User: The target is the NIF system FeS cluster assembly NifU N-terminal domain-containing protein from Gammaproteobacteria.

Target sequence: MKLLKNKQHDLYNTTVMDLFYRSRYCENNNKLKGVSIECKKSDVATGSILKLICKTENNKISSARYQVYGCPYLMASAEWLCETVQGKSASQLKKLKIMDLMKILSIPTERKSIILILEDVVDGIRLQL

Starting nanobody, numbered sequentially along the chain: QVQLVESGGGLVQAGGSLRLSCAASGNYSSIGVFGWYRQTPGSQRELVATILLFRGGGAGNTNYVDSVKGRFTISGDNAKNTVYLQMSSLKPEDTAVYYCNLRTPDSDSGDILSYWGQGTQVTVSS

Backbone model:
């Protein structure tokens, strides 16, 4: 397992770095066409921002994109989230186990706020479905 | 449980302005969609505007029914758990009882819960 350090002395596993650099679902300036819903959460204490942008078809998420500012854990989590919500209905989103990211990405306990940001953003999308 | 208390209704002449307030209290999720609805006698309650709010700060999308676009503005004050509807250029057809609504996930089940205020009368005279 390759580990990378940043200025905060965090160790990032290979899964975090793969998701962080993959950036398949990162959306910088483009808008999704058609029915589009979004939810943005800012966390002042950490300076973190996550925006999730979704297009729906047949009451399911047909595409998802994100815009993010924060640590590599948050960036990798956003990429994972966009992949994970593809094809899901509101009831399936309700059952999503976002806390599992703590183990999948080896997120330190002191950064559990990342999970809360993701949970809030998913709930914001659900409230609009 | 959640309580919604509306205020700011009253009698105003056409072309005037009013600001409705909806104060939320009680234990609810960190996120919710607040809405203003209105109802006239003999009609169904209709959506006027919505805003997505986080209790810890931040706001999301707003939406308006076409008949109020450019005249009404919904906003939130996260620190006070209060949502406002600023109504300007009021017309007699805006006369209605205005209701505040909150849709928010239940922290245990994840089900979307819906809460309503008691309503506040807005009367616009010609």
């Amino acid at each position: 397992m390759k580990l990378l350090k940043n200025k905060q002395h965090d160790l990032y596993n290979t899964t975090v770095m793969d998701l962080f650099y993959r950036s398949r679902y990162c959306e910088n300036n483009n808008k999704l066409k058609g029915v589009s819903i979004e939810c943005k959460k800012s966390d002042v204490a950490t300076g973190s921002i996550l925006k999730l942008i979704c297009k729906t078809e047949n009451n399911k998420i047909s595409s998802a994109r994100y815009q993010v500012y924060g640590c590599p854990y948050l960036m990798a989590s956003a990429e994972w989230l966009c992949e994970t919500v593809q094809g899901k209905s509101a009831s399936q989103l309700k059952k999503l186990k976002i806390m599992d990211l703590m183990k999948i990405l080896s997120i330190p306990t002191e950064r559990k706020s990342i999970i809360l940001i993701l949970e809030d953003v998913v709930d914001g999308i659900r409230l609009q479905l | 449980q959640v309580q919604l208390v509306e205020s700011g209704g009253g009698l105003v002449q056409a072309g005037g302005s009013l600001r409705l307030s909806c104060a939320a209290s009680g234990n609810y999720s960190s996120i919710g969609v607040f809405g203003w609805y209105r109802q006239t006698p003999g009609s169904q309650r209709e959506l006027v505007a919505t805003i997505l709010l986080f209790r810890g700060g931040g706001a999301g999308n707003t939406n308006y029914v076409d008949s109020v676009k450019g005249r009404f503005t919904i906003s939130g004050d996260n620190a006070k758990n209060t949502v406002y509807l600023q109504m300007s250029s009021l017309k007699p057809e805006d006369t209605a009882v205005y209701y505040c609504n909150l849709r928010t996930p239940d922290s245990d089940s994840g089900d979307i819960l819906s809460y309503w205020g008691q309503g506040t009368q807005v009367t616009v005279s010609s």

Expert: Every structure and binding outcome here is a computational prediction, not a measurement.

User: For the variant with glutamate in place of the binder's Arg103, which way does binding change?

Expert: Predicted binding deteriorates sharply. Arg103, in CDR3, hydrogen-bonds to the backbone of target Leu127, whereas the variant has no reliable placement. Reversing the charge may be responsible.

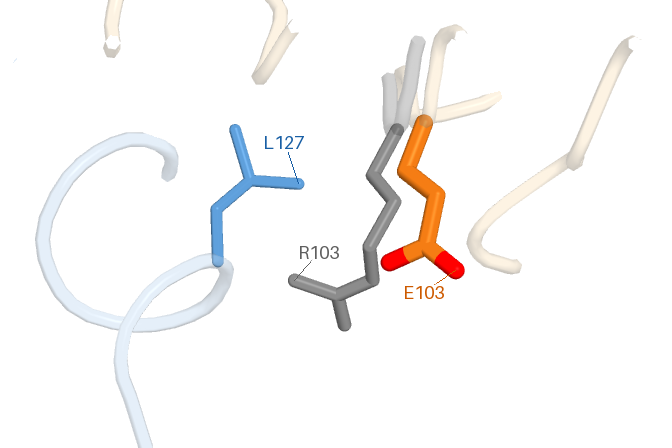
Glutamate (orange) in place of Arg103 (gray), with target Leu127 (blue). These views use one predicted model apiece and draw its polar contacts as dashes; only those that persist from model to model count as bonds in the text.

User: Good or bad for binding: asparagine in place of Gly32 and phenylalanine in place of Gly110?

Expert: Very bad, by prediction. Gly32 in CDR1 grazes target Leu127, and the backbone of Gly110 in CDR3 hydrogen-bonds to target Arg126. No convincing complex emerges after the swaps, perhaps because one or both sites need glycine's smallness or flexibility.

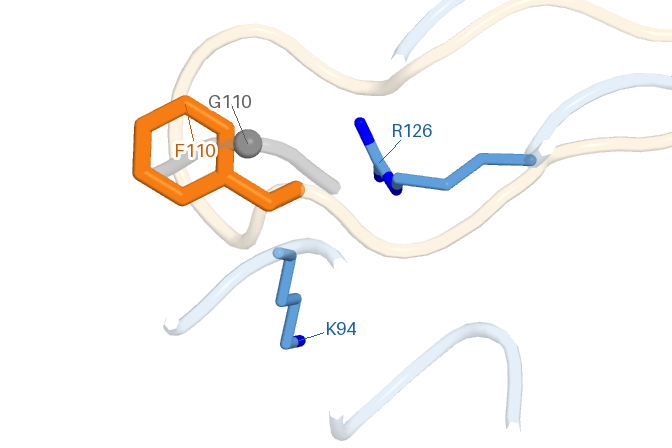
Phenylalanine in place of Gly110, with target Lys94 and Arg126.

User: Which direction does binding move with glutamine in place of Ser30 and isoleucine in place of Thr104?

Expert: Downward, as modelled. Ser30 in CDR1 hydrogen-bonds to target Asp120, while Thr104 in CDR3 brushes target Leu127. The variant's position is uncertain, and neither swap can be singled out.

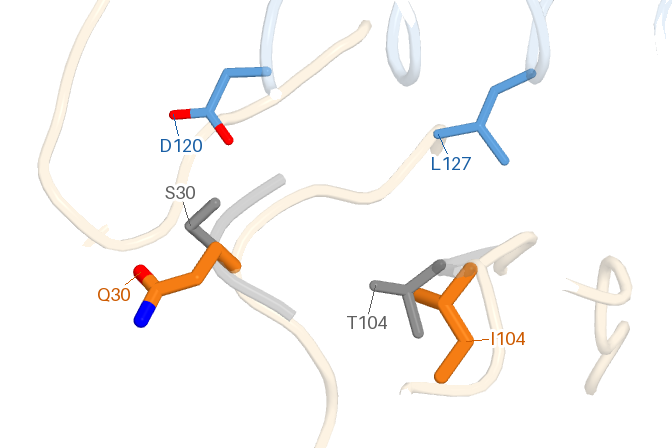
Glutamine in place of Ser30 and isoleucine in place of Thr104, with target Asp120 and Leu127.

User: What happens if we go with phenylalanine in place of Ser30 and serine in place of Arg103?

Expert: Binding is expected to get much weaker. The side chains that hydrogen-bond to target Asp120 and Leu127 are both replaced, and no dependable binding arrangement remains.

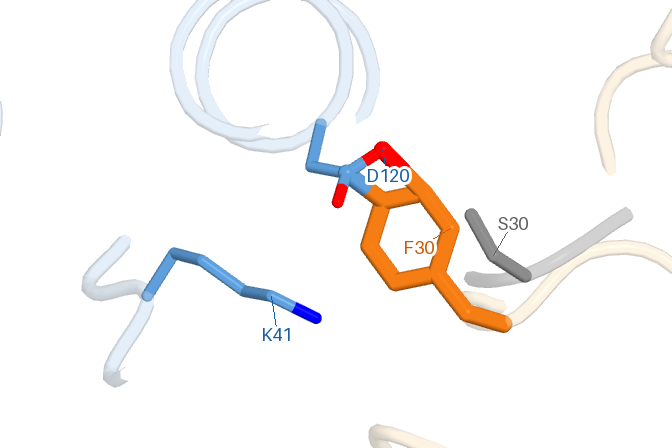
Phenylalanine in place of Ser30, with target Lys41 and Asp120.

User: For valine in place of Ile31 and phenylalanine in place of Asp111, what is the direction of any change?

Expert: Steeply downward, in the predictions. Ile31 in CDR1 rests against target Asp123 and Leu127, and Asp111 in CDR3 forms a salt bridge with target Lys94. Phenylalanine cannot supply that charge pairing, and the variant cannot be placed reliably.

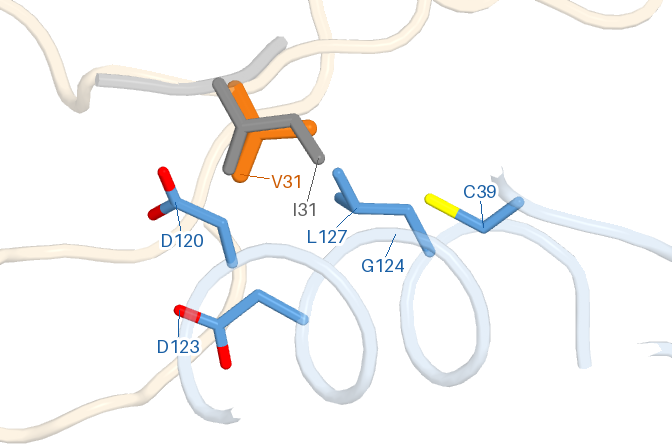
Valine in place of Ile31, with target Asp120, Asp123 and Leu127.

User: Is valine in place of Ile31 alone good or bad?

Expert: Good: predicted binding improves, and this becomes the running best. Valine still meets target Asp123 and Leu127, and binder Leu52 now reaches target Gly124. The shorter side chain may let the nanobody settle closer to this helix. This also points to losing Asp111 as the previous step's problem.

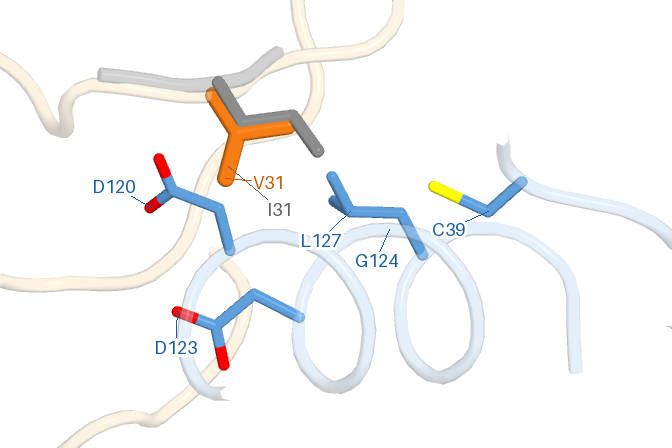
Valine in place of Ile31, with target Asp123, Gly124 and Leu127.

User: Where does binding move with leucine in place of Val33 and isoleucine in place of Phe54?

Expert: Strongly upward, as computed, so both join the running best. Leu33 in CDR1 keeps valine's contact with target Leu127. In CDR2, Phe54 lies against target Cys39, Lys40, Lys41 and Asp120, while isoleucine retains only Asp120. However, binder Val31 gains contact with target Asp120, binder Leu52 meets target Leu127, and the backbone of binder Arg55 hydrogen-bonds to target Lys41. The loops seem to fit better overall, though neither swap can take sole credit.

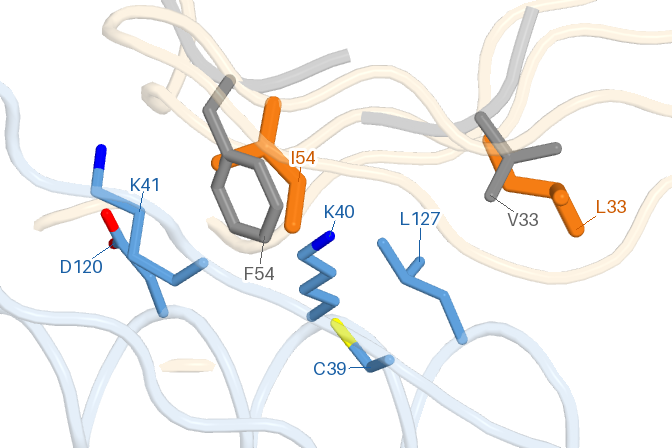
Isoleucine in place of Phe54 and leucine in place of Val33, with target Cys39, Lys40, Lys41, Asp120 and Leu127.

User: What happens with leucine in place of Val31 and phenylalanine in place of Gly56?

Expert: Modelled binding gets much weaker. Leu31 keeps target Asp123 and Leu127 but loses Asp120, as do binder Ser30 and Ile54. Binder Leu52 also leaves target Leu127. Gly56 in CDR2 skims target Lys41 and Ser42, and phenylalanine only skims Ser42. Extra bulk at either site may displace the loops.

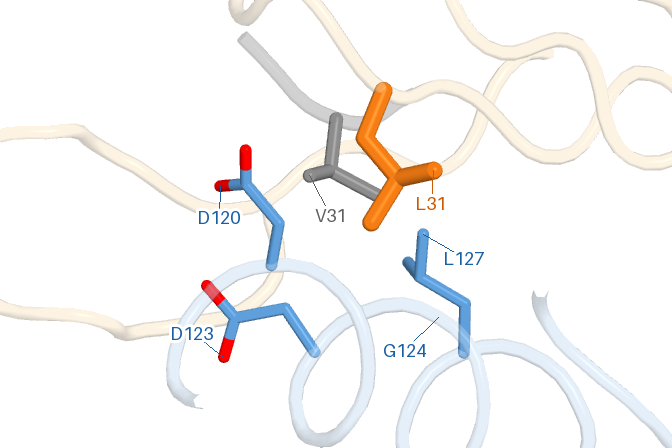
Leucine in place of Val31, with target Asp120, Asp123, Gly124 and Leu127.

User: For proline in place of Gly57 and asparagine in place of Arg103, which way does binding change?

Expert: It is predicted to deteriorate greatly. Gly57 in CDR2 pairs backbone to backbone with target Ser42, whereas proline, which lacks an amide hydrogen, merely brushes target Val44. Binder Ala59 loses its backbone bond to target Lys40, and Asn103 lacks arginine's bond to target Leu127. Either swap could be costly.

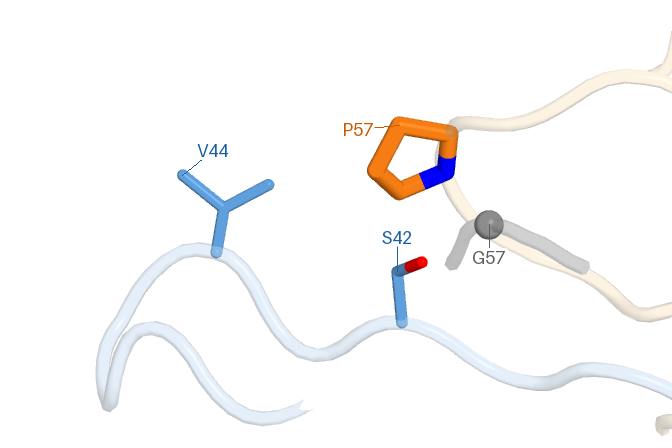
Proline in place of Gly57, with target Ser42 and Val44.

User: Good or bad: phenylalanine in place of Arg103?

Expert: Very bad for predicted binding, with no trustworthy complex to inspect. An aromatic ring offers neither arginine's positive charge nor its hydrogen bond to target Leu127.

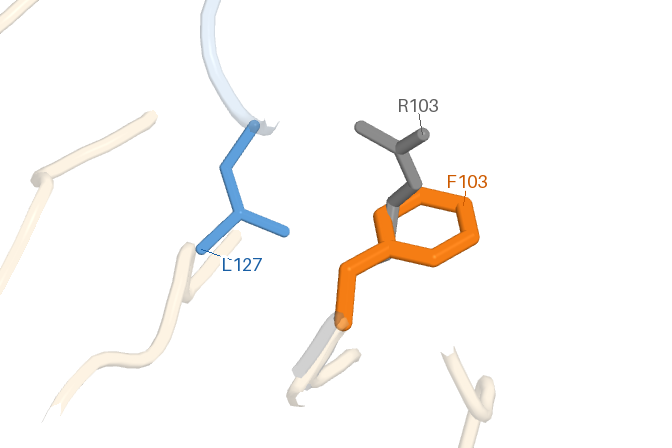
Phenylalanine in place of Arg103, laid onto the earlier design's pose, with target Leu127.

User: Which direction does binding move with leucine in place of Pro105 and threonine in place of Ser109?

Expert: Downward, by prediction. In CDR3, Leu105 keeps proline's contacts with target Asp123 and Leu127, and Thr109 turns a glancing contact with target Lys94 into a backbone hydrogen bond. Binder Leu33 and Asn61 gain packing against target Gln128 and Glu38 respectively, while binder Leu52 loses target Leu127. These mixed changes do not clearly explain the decline.

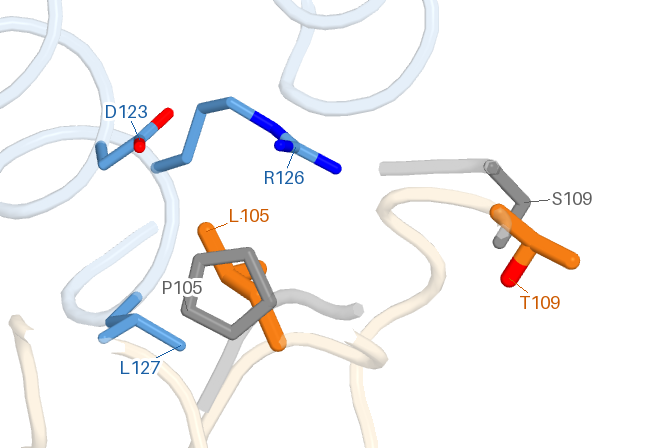
Leucine in place of Pro105 and threonine in place of Ser109, with target Asp123, Arg126 and Leu127.

User: What happens if we go with threonine in place of Leu33?

Expert: Computed binding gets far weaker. Leucine nestles against target Leu127, which threonine hardly reaches, although binder Leu52 gains target Gln128. A short, polar side chain probably covers this hydrophobic spot poorly.

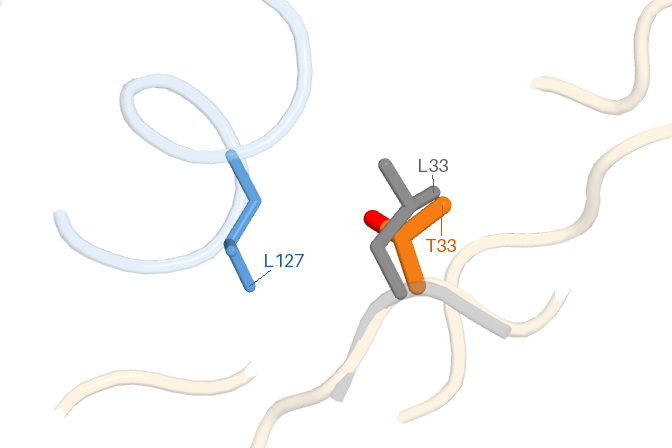
Threonine in place of Leu33, with target Leu127.

User: For tyrosine in place of Gly57, what is the direction of any change?

Expert: Predicted binding deteriorates. Tyrosine keeps the backbone bond with target Ser42 and adds packing there, so the contacts do not explain it. The loop may prefer a shape that glycine adopts more easily.

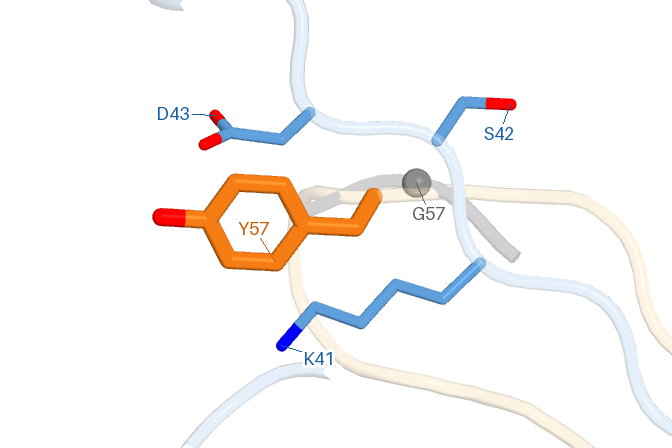
Tyrosine in place of Gly57, with target Lys41, Ser42 and Asp43.

User: Good or bad: tryptophan in place of Phe34 and lysine in place of Arg103?

Expert: Good, as modelled, and both enter the running best. Neither aromatic residue at CDR1 position 34 touches the target consistently. Lysine gives up arginine's hydrogen bond and only grazes target Leu127, while binder Leu52 gains target Gln128. Since glutamate, serine, asparagine and phenylalanine at 103 all appear in poorer designs, a long, positive side chain may matter more than that bond. Which swap brings the gain is unresolved.

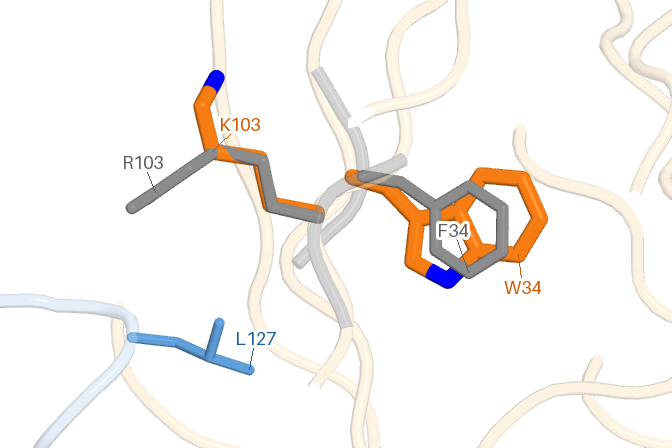
Lysine in place of Arg103 and tryptophan in place of Phe34, with target Leu127.

User: Where does binding move with isoleucine in place of Val31 and glutamate in place of Gly57?

Expert: Downward, in the predictions. Ile31 trades target Asp120 for Gly124. Glu57 exchanges the backbone pairing with target Ser42 for other hydrogen bonds to it, and leans on target Lys41. Binder Asn61 gains contacts with target Glu38 and Gln128, but binder Ser30, Leu52 and Ile54 lose target Asp120, Leu127 and Lys41 respectively. Those losses may outweigh the gains.

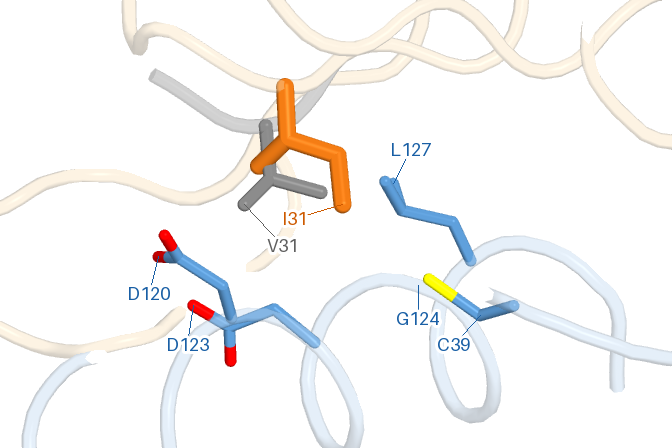
Isoleucine in place of Val31, with target Asp120, Asp123, Gly124 and Leu127.

User: What happens with threonine in place of Ser109 alone?

Expert: Predicted binding is roughly unchanged, so the running best keeps serine. Both residues only brush target Lys94. This suggests that losing rigid Pro105 drives the earlier paired step's decline, although the background design differs.

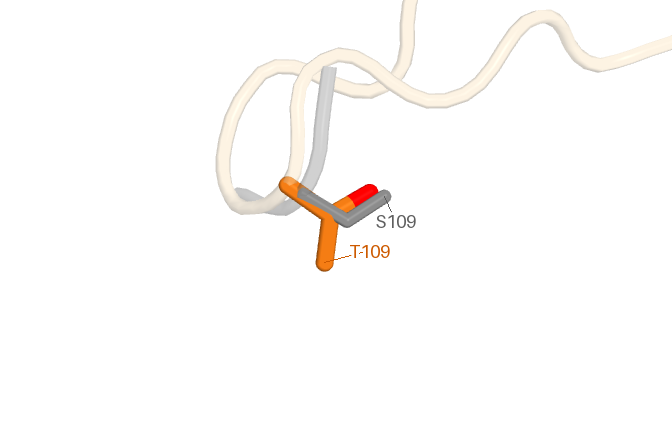
Threonine in place of Ser109, with no target residue close enough to draw.

User: Which design is best overall?

Expert: The best has valine in place of Ile31, leucine in place of Val33, tryptophan in place of Phe34, isoleucine in place of Phe54 and lysine in place of Arg103. It is predicted to bind far better than the start, with a confidently modelled interface.

Its sequence: QVQLVESGGGLVQAGGSLRLSCAASGNYSSVGLWGWYRQTPGSQRELVATILLIRGGGAGNTNYVDSVKGRFTISGDNAKNTVYLQMSSLKPEDTAVYYCNLKTPDSDSGDILSYWGQGTQVTVSS

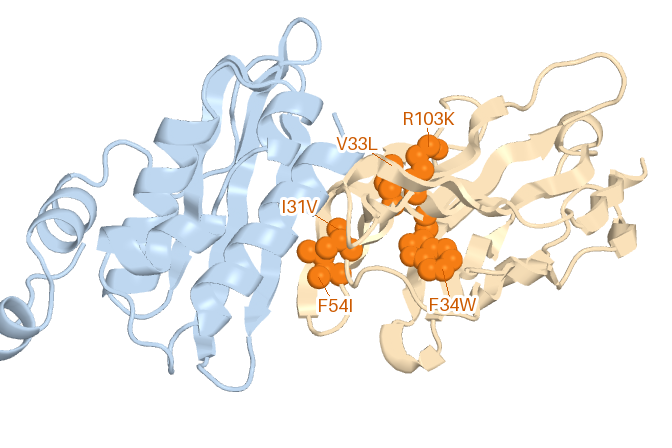
The final complex, with the target pale blue, the binder pale orange and side chains that differ from the start as orange spheres.

User: What does this target want from a binder?

Expert: The predictions favor aliphatic side chains around the target's helical Leu127, supplied by binder Val31, Leu33, Leu52, Pro105 and Ile112. Along the target's strand, they favor backbone hydrogen bonds from binder Arg55, Gly57 and Ala59 to target Lys41, Ser42 and Lys40, with binder Leu52 and Ile54 covering target Cys39 and framework Asn61 bonding to the backbone of target Ser36 and Glu38. Polar links complete the interface: binder Ser30 to target Asp120, binder Gly110 to target Arg126, and binder Asp111 to target Lys94.

On the binder, they favor compact valine at 31, a hydrophobic residue at 33, glycine at 57 and lysine or arginine at 103. They disfavor threonine at 33, tyrosine at 57, and glutamate or phenylalanine at 103. Less directly, paired swaps argue against replacing Ser30, Pro105 or Asp111, or enlarging Gly32, Gly56 or Gly110.